Designing a minibinder against a bacterial thioredoxin family protein

The target is a bacterial thioredoxin family protein: MTKRKIEVFTAGCPLCDDTLTLVQESVSACGCEVIERRCTDNNRCAEALQYGVRTMPTVVVDGEIVFEGRINRAQAALLAQSAA

The starting binder has 63 residues: NNNGLSEREVRRLRRWMERQLRELERAGGPEKAERLRRIFEEAERELGLEAAFAIFAFEWAQQ

In silico complex, binder last:
């Protein structure tokens, strides 16, 4: 329908940086929207609570949790496939 | 359980976590820092080290 919305929930930790980078690289060709939801202040990412996020990082695609915790290249590649 | 983490990554994550705990203890008191430390330790025993860091990061962000 529309381009995929990929939300990466982060706490600014080293695991989060690795995951955000892999996601951005893996979907760079598809034009998917990649949004970092940094949850480190009073504005605590209401979406994280609504989706039931319990780890950082967490990757959400179109409102559903797809990966919990740091991902590897194979997992990131699956995001590119689904974006097609 | 170091599932998927290299030794270098573990050291980096521990330094980051300890820094956050120290700052939280200083600013918000030892009780909050101790609670987060217990959450990490319990998660490490039950789910492994990588999961423990991921859970700690989430819980810390909620402070």
């Amino acid at each position: 329908m529309t381009k995929r919305k990929i939300e990466v929930f982060t706490a600014g930790c080293p695991l989060c940086d690795d995951t955000l980078t892999l996601v951005q690289e893996s979907v760079s060709a598809c034009g998917c929207e990649v949004i970092e939801r940094r949850c480190t202040d009073n504005n605590r990412c209401a979406e994280a609570l609504q989706y039931g996020v319990r780890t950082m990082p967490t990757v959400v695609v179109d409102g559903e949790i797809v990966f919990e915790g740091r991902i590897n290249r194979a997992q990131a590649a699956l995001l590119a496939q689904s974006a097609a | 359980n170091n599932n998927g983490l290299s030794e270098r990554e573990v050291r980096r994550l521990r330094r980051w976590m300890e820094r956050q705990l120290r700052e939280l203890e200083r600013a918000g008191g030892p009780e909050k820092a101790e609670r987060l430390r217990r959450i990490f330790e319990e998660a490490e025993r039950e789910l492994g080290l990588e999961a423990a860091f991921a859970i700690f990061a989430f819980e810390w962000a909620q402070q």

Every structure and effect on binding described here is a computed best guess, not a measured result.

Can you tell me what tyrosine in place of the binder's Phe58, with aspartate in place of Gln63, does to affinity? It lowers predicted affinity. Phe58, in the third helix, lies against target Val53, Arg54, Thr55 and Met56. Tyrosine keeps those contacts and adds a hydrogen bond to the Val53 backbone, while the previously free last residue now grazes target Asp41. Burying a hydroxyl or bringing two acids together may cost more than the bond returns. The starting binder remains the template, the best design so far, on which each trial is built.

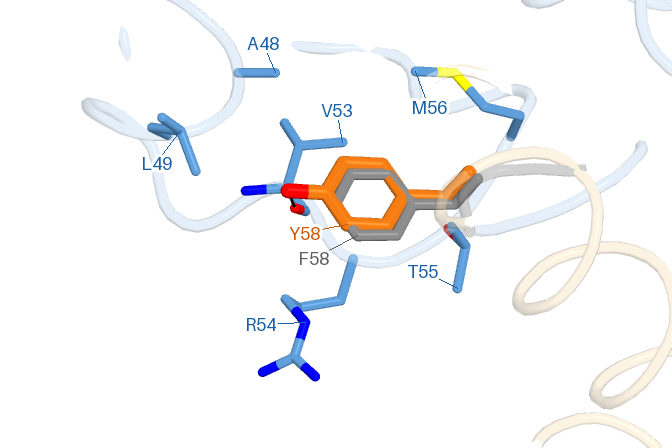
Tyrosine in place of Phe58 near target Val53 to Met56, with the old side chain gray, the new one orange and target residues blue. Here and below, any dashes link polar atoms that lie close in one sampled model; the description keeps to bonds found in a majority of the models.

Does phenylalanine in place of Ala54, with leucine in place of Phe58, weaken the interaction? Yes, the predicted interaction weakens greatly. In the template, Ala54 rests against target Thr55 and makes a backbone-to-backbone hydrogen bond with target Met56. The variant cannot be placed reliably on the target. Crowding at 54 or loss of the flat ring at 58 could be responsible.

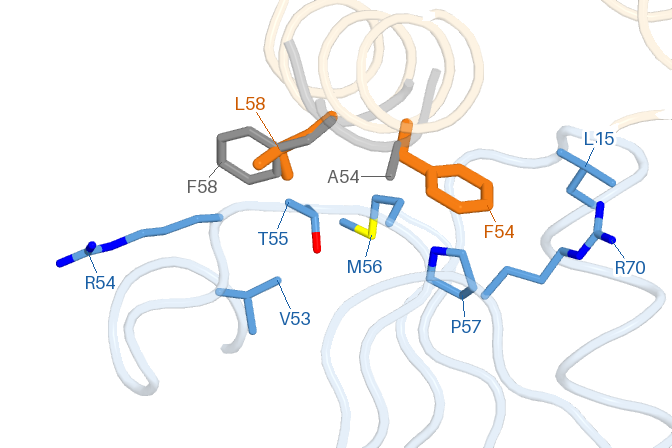
Phenylalanine in place of Ala54 and leucine in place of Phe58, near target Leu15 and Val53 to Pro57.

True or false: serine in place of Ala57, with methionine in place of Ala61, would boost affinity? False; predicted affinity goes down. Serine meets target Cys13 as alanine does, and methionine presses on target Ala11 and Cys39, which Ala61 only brushes. More contact need not help: the hydroxyl may suit this nonpolar spot poorly, or methionine may be too bulky.

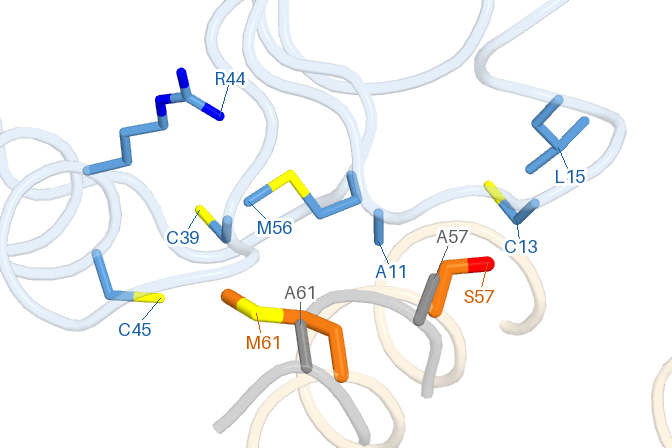
Serine in place of Ala57 and methionine in place of Ala61, near target Ala11, Cys13 and Cys39.

What does leucine in place of Trp16, with threonine in place of Phe58, do to affinity? It lowers predicted affinity sharply. Trp16, in the binder's first helix, covers target Cys13 and Pro14, while Phe58 covers the target loop from Val53 to Met56. With both rings gone, no dependable bound arrangement emerges, plausibly because the smaller side chains cover too little of either patch.

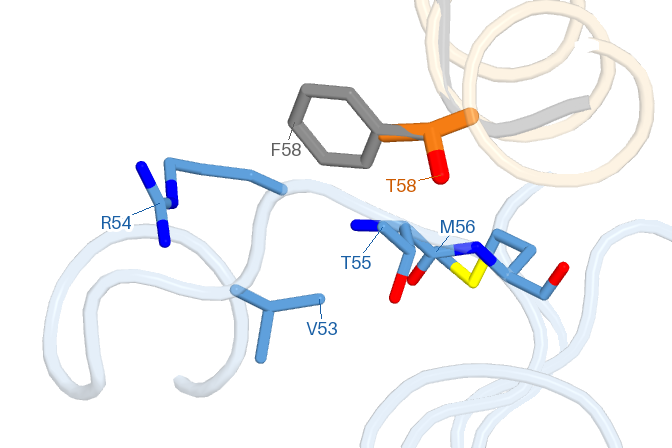
Threonine in place of Phe58, overlaid on the template's pose beside target Val53 to Met56.

Does leucine in place of Arg37, with glutamine in place of Ala54, weaken the interaction? No, the modelled interaction is essentially unaffected. Position 37 makes no lasting target contact either way. Glutamine keeps alanine's contacts, reaches target Leu15 and Gly69, and hydrogen-bonds to the backbone of target Arg70. There seems to be room for a flexible side chain here, but without a clear gain neither replacement is kept.

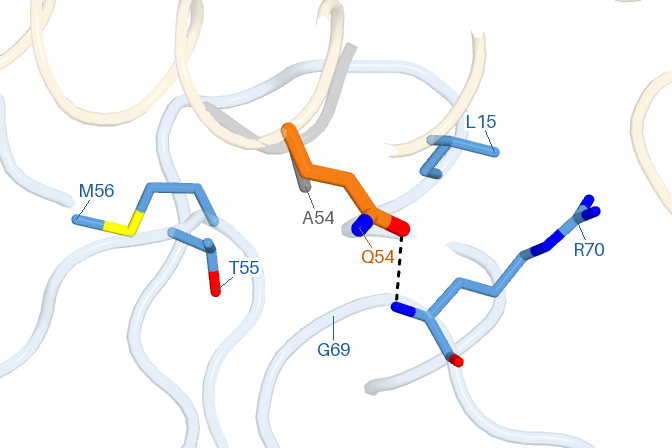
Glutamine in place of Ala54, among target Leu15, Thr55, Met56, Gly69 and Arg70.

True or false: valine in place of Trp16, with glutamate in place of Ile55, would boost affinity? False; computed affinity falls steeply, and the binder's position on the target becomes uncertain. Valine is probably too short to replace tryptophan over target Cys13 and Pro14, and it favors helices less. Ile55 only skims target Arg54 and Thr55, though a charge there may contribute too.

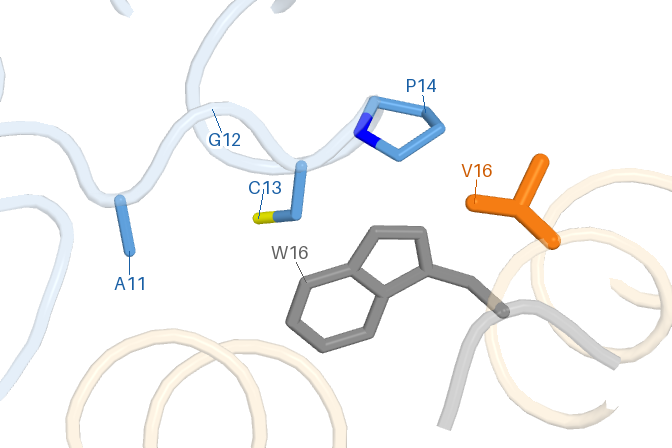
Valine in place of Trp16, beside target Ala11 to Pro14.

What happens to affinity with alanine in place of Glu34 and glutamate in place of Ala54? Predicted affinity stays about level. Position 34 is outside the interface. Glu54 retains the contact with target Thr55 and the backbone bond to Met56, and adds contact with target Gly69 and a hydrogen bond to the Arg70 backbone. As with glutamine, shedding water from a polar group may cancel the benefit. The template is unchanged.

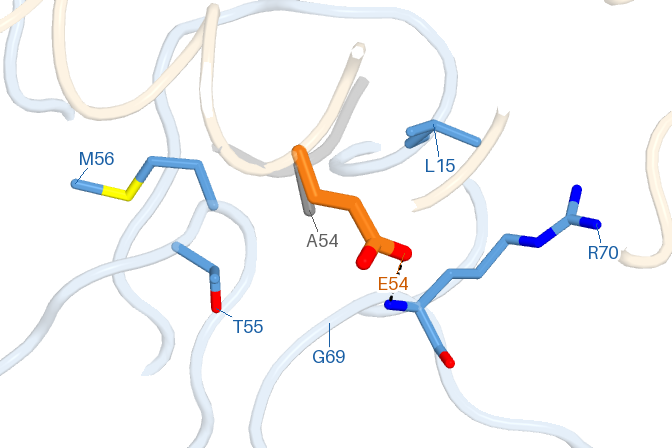
Glutamate in place of Ala54, near target Thr55, Met56, Gly69 and Arg70.

Does phenylalanine in place of Trp16, with glutamine in place of Ile55, weaken the interaction? Yes, it is predicted to weaken. Phenylalanine still lies on target Cys13 and Pro14, and position 55 stays marginal, but the binder's Trp60 loses contact with target Ala11. The decline is milder than in the leucine and valine trials, suggesting that a smaller ring partly substitutes for tryptophan, although the accompanying replacements differ.

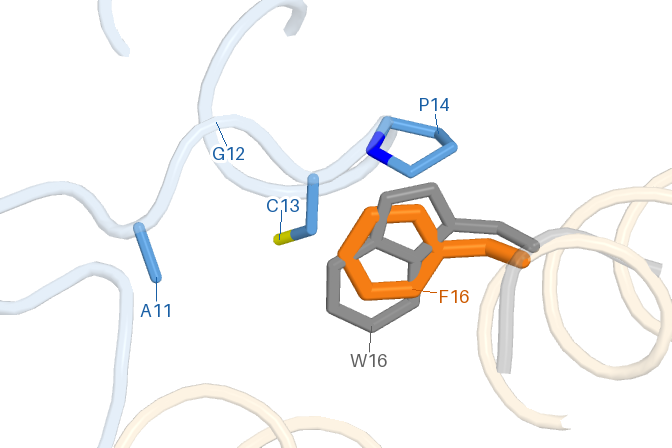
Phenylalanine in place of Trp16, beside target Ala11 to Pro14.

True or false: tyrosine in place of Gly4, with tryptophan in place of Leu5, would boost affinity? False; expected affinity stays about level. Tryptophan settles against target Leu15 and Arg70, which leucine hardly reaches. However, Arg70 loses its hydrogen bond with the binder's backbone at 4 and its salt bridge with binder Glu50. Binder Arg12 also leaves target Pro14, while binder Glu9 no longer sits near the like charge of target Asp18. Gains and losses appear to balance, and the template stands.

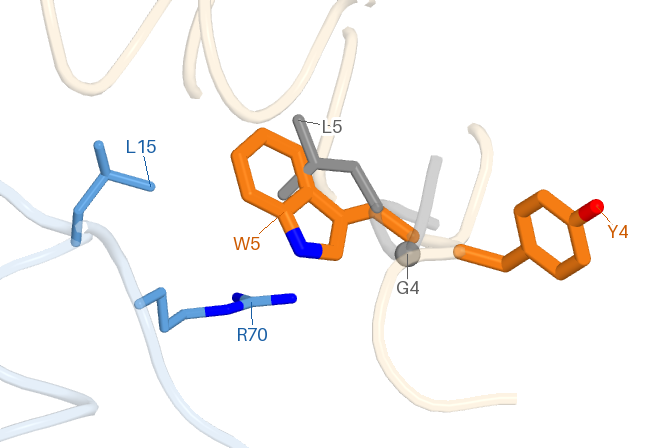
Tyrosine in place of Gly4 and tryptophan in place of Leu5, with target Leu15 and Arg70.

Can you tell me what phenylalanine in place of Glu59, with methionine in place of Gln62, does to affinity? It raises predicted affinity. Gln62 scarcely meets target Leu49, whereas methionine nestles against it, and the binder's Ala61 now sits firmly on target Ala11 and Cys39. Position 59 has no stable target contact before or after, so the nonpolar pairing of methionine with leucine is the likelier cause. Both replacements enter the template.

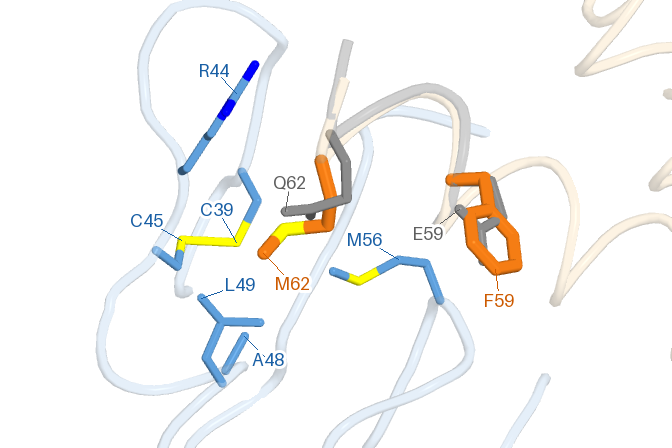
Phenylalanine in place of Glu59 and methionine in place of Gln62, with target Cys39, Leu49 and Met56.

Does glutamine in place of Asn3, with glutamine in place of Met62, weaken the interaction? Yes, the modelled interaction weakens. Restoring glutamine at 62 removes the contact with target Leu49. Position 3 stays free of the target, though its neighbor Gly4 loses the backbone hydrogen bond to target Arg70. Because Phe59 is still present, this supports a role for Met62 without isolating it.

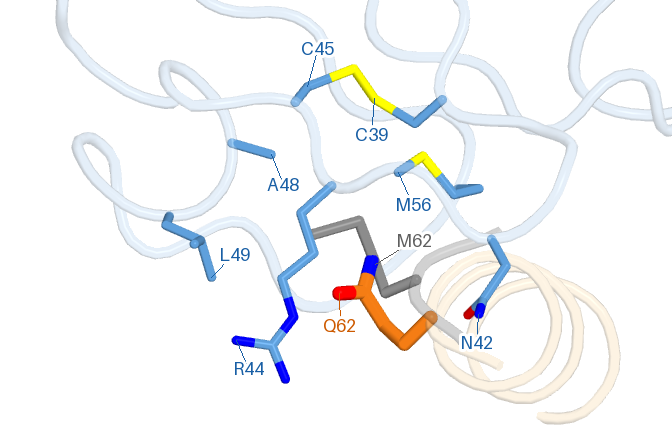
Glutamine in place of Met62, near target Cys45, Ala48, Leu49 and Met56.

True or false: glutamine in place of both Ala57 and Phe58 would boost affinity? False; predicted affinity drops a long way, and no trustworthy complex is found. In the template, Ala57 touches target Cys13 and Phe58 spans target Val53 to Met56. Two flexible polar amides probably cannot reproduce the close fit of a methyl group and an aromatic ring.

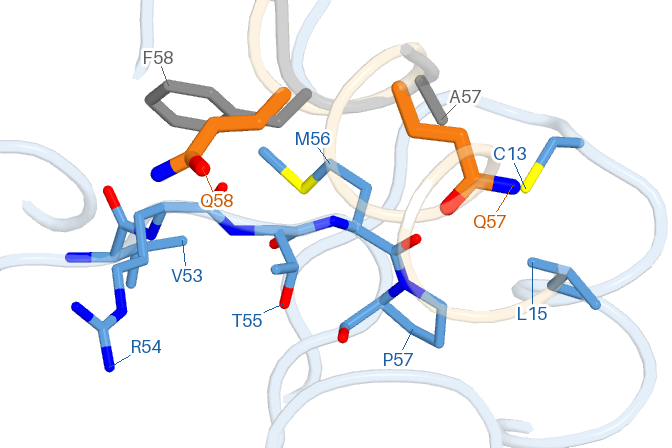
Glutamine in place of Ala57 and Phe58, overlaid on the template's pose near target Cys13 and Val53 to Met56.

What does isoleucine in place of Leu5, with leucine in place of Gln63, do to affinity? It lowers computed affinity. Leu5 brushes target Leu15 and Arg70, while isoleucine brushes only Arg70. Backbone hydrogen bonds also disappear between binder Gly4 and target Arg70, and between binder position 63 and target Arg44. Side chains at the flexible ends may influence where the backbone lies, and either end could account for the loss.

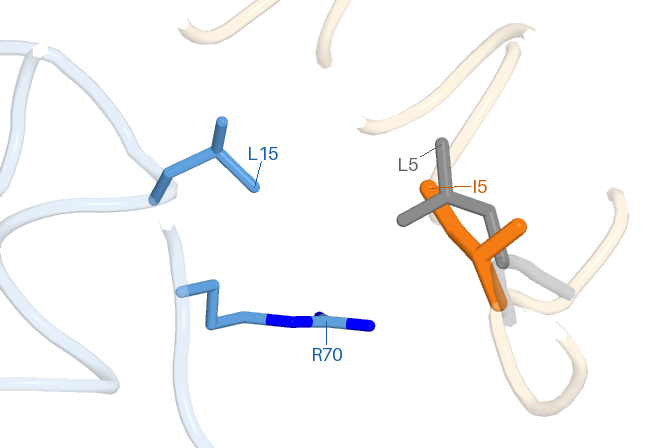
Isoleucine in place of Leu5, with target Leu15 and Arg70.

Does alanine in place of Leu13, with arginine in place of Glu31, weaken the interaction? No, the predicted interaction tightens. Leu13 contacts target Pro14 and Leu15, and alanine keeps only Leu15. Yet the binder's Leu5 now rests on target Leu15 and Arg70, and its Phe53 also reaches Leu15. A smaller side chain may let these neighbors close in. Position 31 makes no lasting target contact, though its charge reversal could matter indirectly. Both replacements join the template.

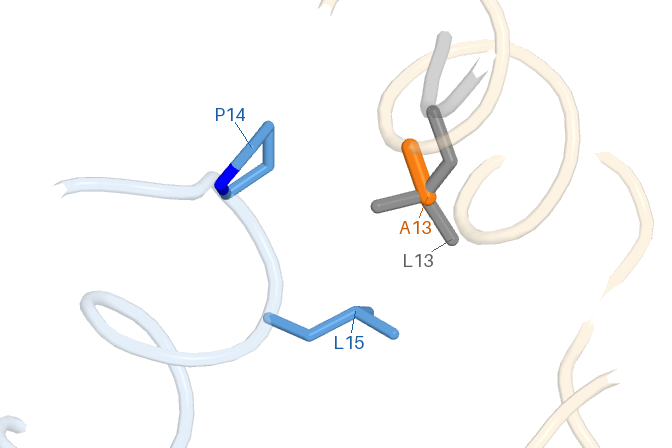
Alanine in place of Leu13, beside target Pro14 and Leu15.

True or false: tyrosine in place of Asn2, with serine in place of Trp16, would boost affinity? False; modelled affinity falls sharply. Position 2 stays off the target. Tryptophan covers target Gly12, Cys13 and Pro14, but serine reaches only Pro14. Binder Leu5 and Trp60 also part from target Arg70 and Ala11 respectively, although binder Ala57 gains target Met56. Losing the broad ring again seems the main problem.

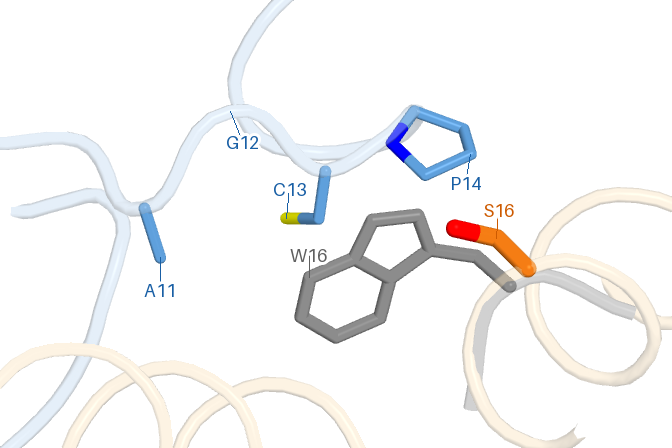
Serine in place of Trp16, beside target Ala11 to Pro14.

What happens to affinity with glutamine in place of Ala54 and arginine in place of Trp60? Predicted affinity is much lower. Arginine trades tryptophan's contact with target Ala11 for a salt bridge to target Asp41. Gln54 keeps its backbone bond but shifts from target Thr55 to Met56 and Gly69, and binder Ala57 also meets Met56. Binder Leu5, Arg12 and Ala13 lose their respective links to target Arg70, Asp18 and Leu15. Since an earlier template tolerates Gln54, suspicion falls on Arg60, whose salt bridge may be a poor exchange for nonpolar packing.

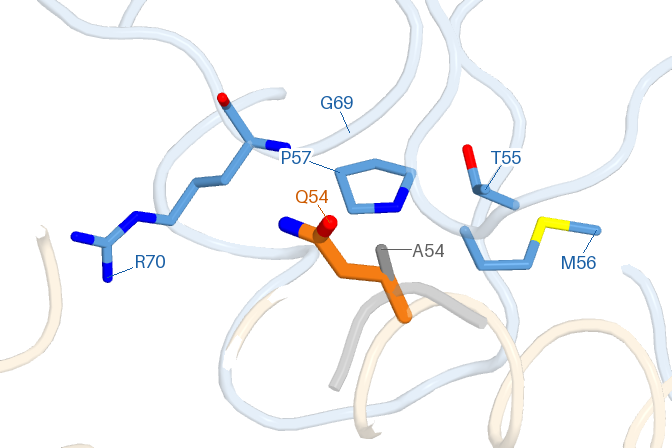
Glutamine in place of Ala54, near target Thr55, Met56 and Gly69.

Does glutamate in place of Leu47, with lysine in place of Phe59, weaken the interaction? No, the computed interaction tightens, and both replacements are kept. Neither position holds a stable contact with the target before or after, so contacts do not explain the gain. Charged side chains may simply suit these sites better than greasy ones if they face water.

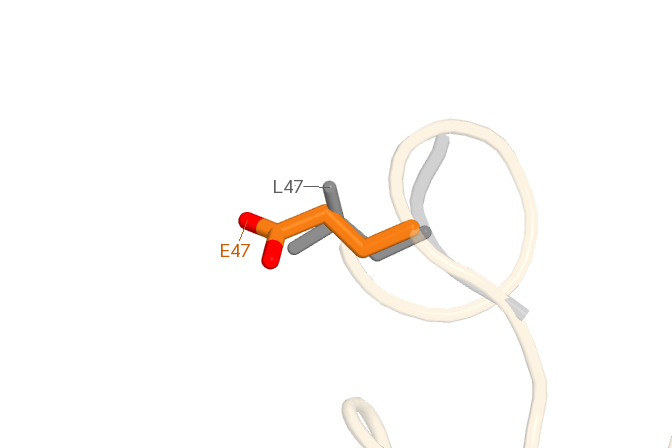
Glutamate in place of Leu47, with no target residue near enough to show.

This last template is the best design overall, and is predicted to bind far better than the starting binder. It carries Ala13, Arg31, Glu47, Lys59 and Met62, and its sequence is: NNNGLSEREVRRARRWMERQLRELERAGGPRKAERLRRIFEEAEREEGLEAAFAIFAFKWAMQ

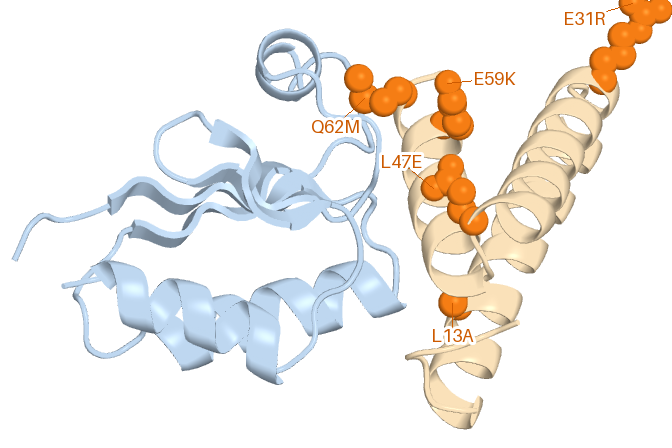
The whole final complex, with the target pale blue, the binder pale orange and side chains that differ from the start as orange spheres.

The predictions favor a binder built around three aromatic side chains: Trp16 over target Cys13 and Pro14, Phe58 along target Val53 to Met56, and Trp60 against target Ala11 and Thr40. Every variant that changes one of them fares worse, though always with a second replacement present, and those that keep a ring suffer least.

Around these rings, the predictions favor alanine at binder positions 13, 57 and 61, and a flexible nonpolar methionine at 62 to reach target Leu49. Binder position 54 bonds through its backbone to target Met56, and alanine is enough there, with glutamine or glutamate offering no evident gain. Binder Leu5, Ala13 and Phe53 gather around target Leu15. Nearby, binder Gly4 and Glu9 engage target Arg70, and binder Arg12 pairs with target Asp18.

The same predictions argue against shrinking the aromatic side chains or making them more polar, and against assuming that an extra hydrogen bond or salt bridge must help. Off the interface, they favor charged residues over nonpolar ones at binder positions 47 and 59, taken together.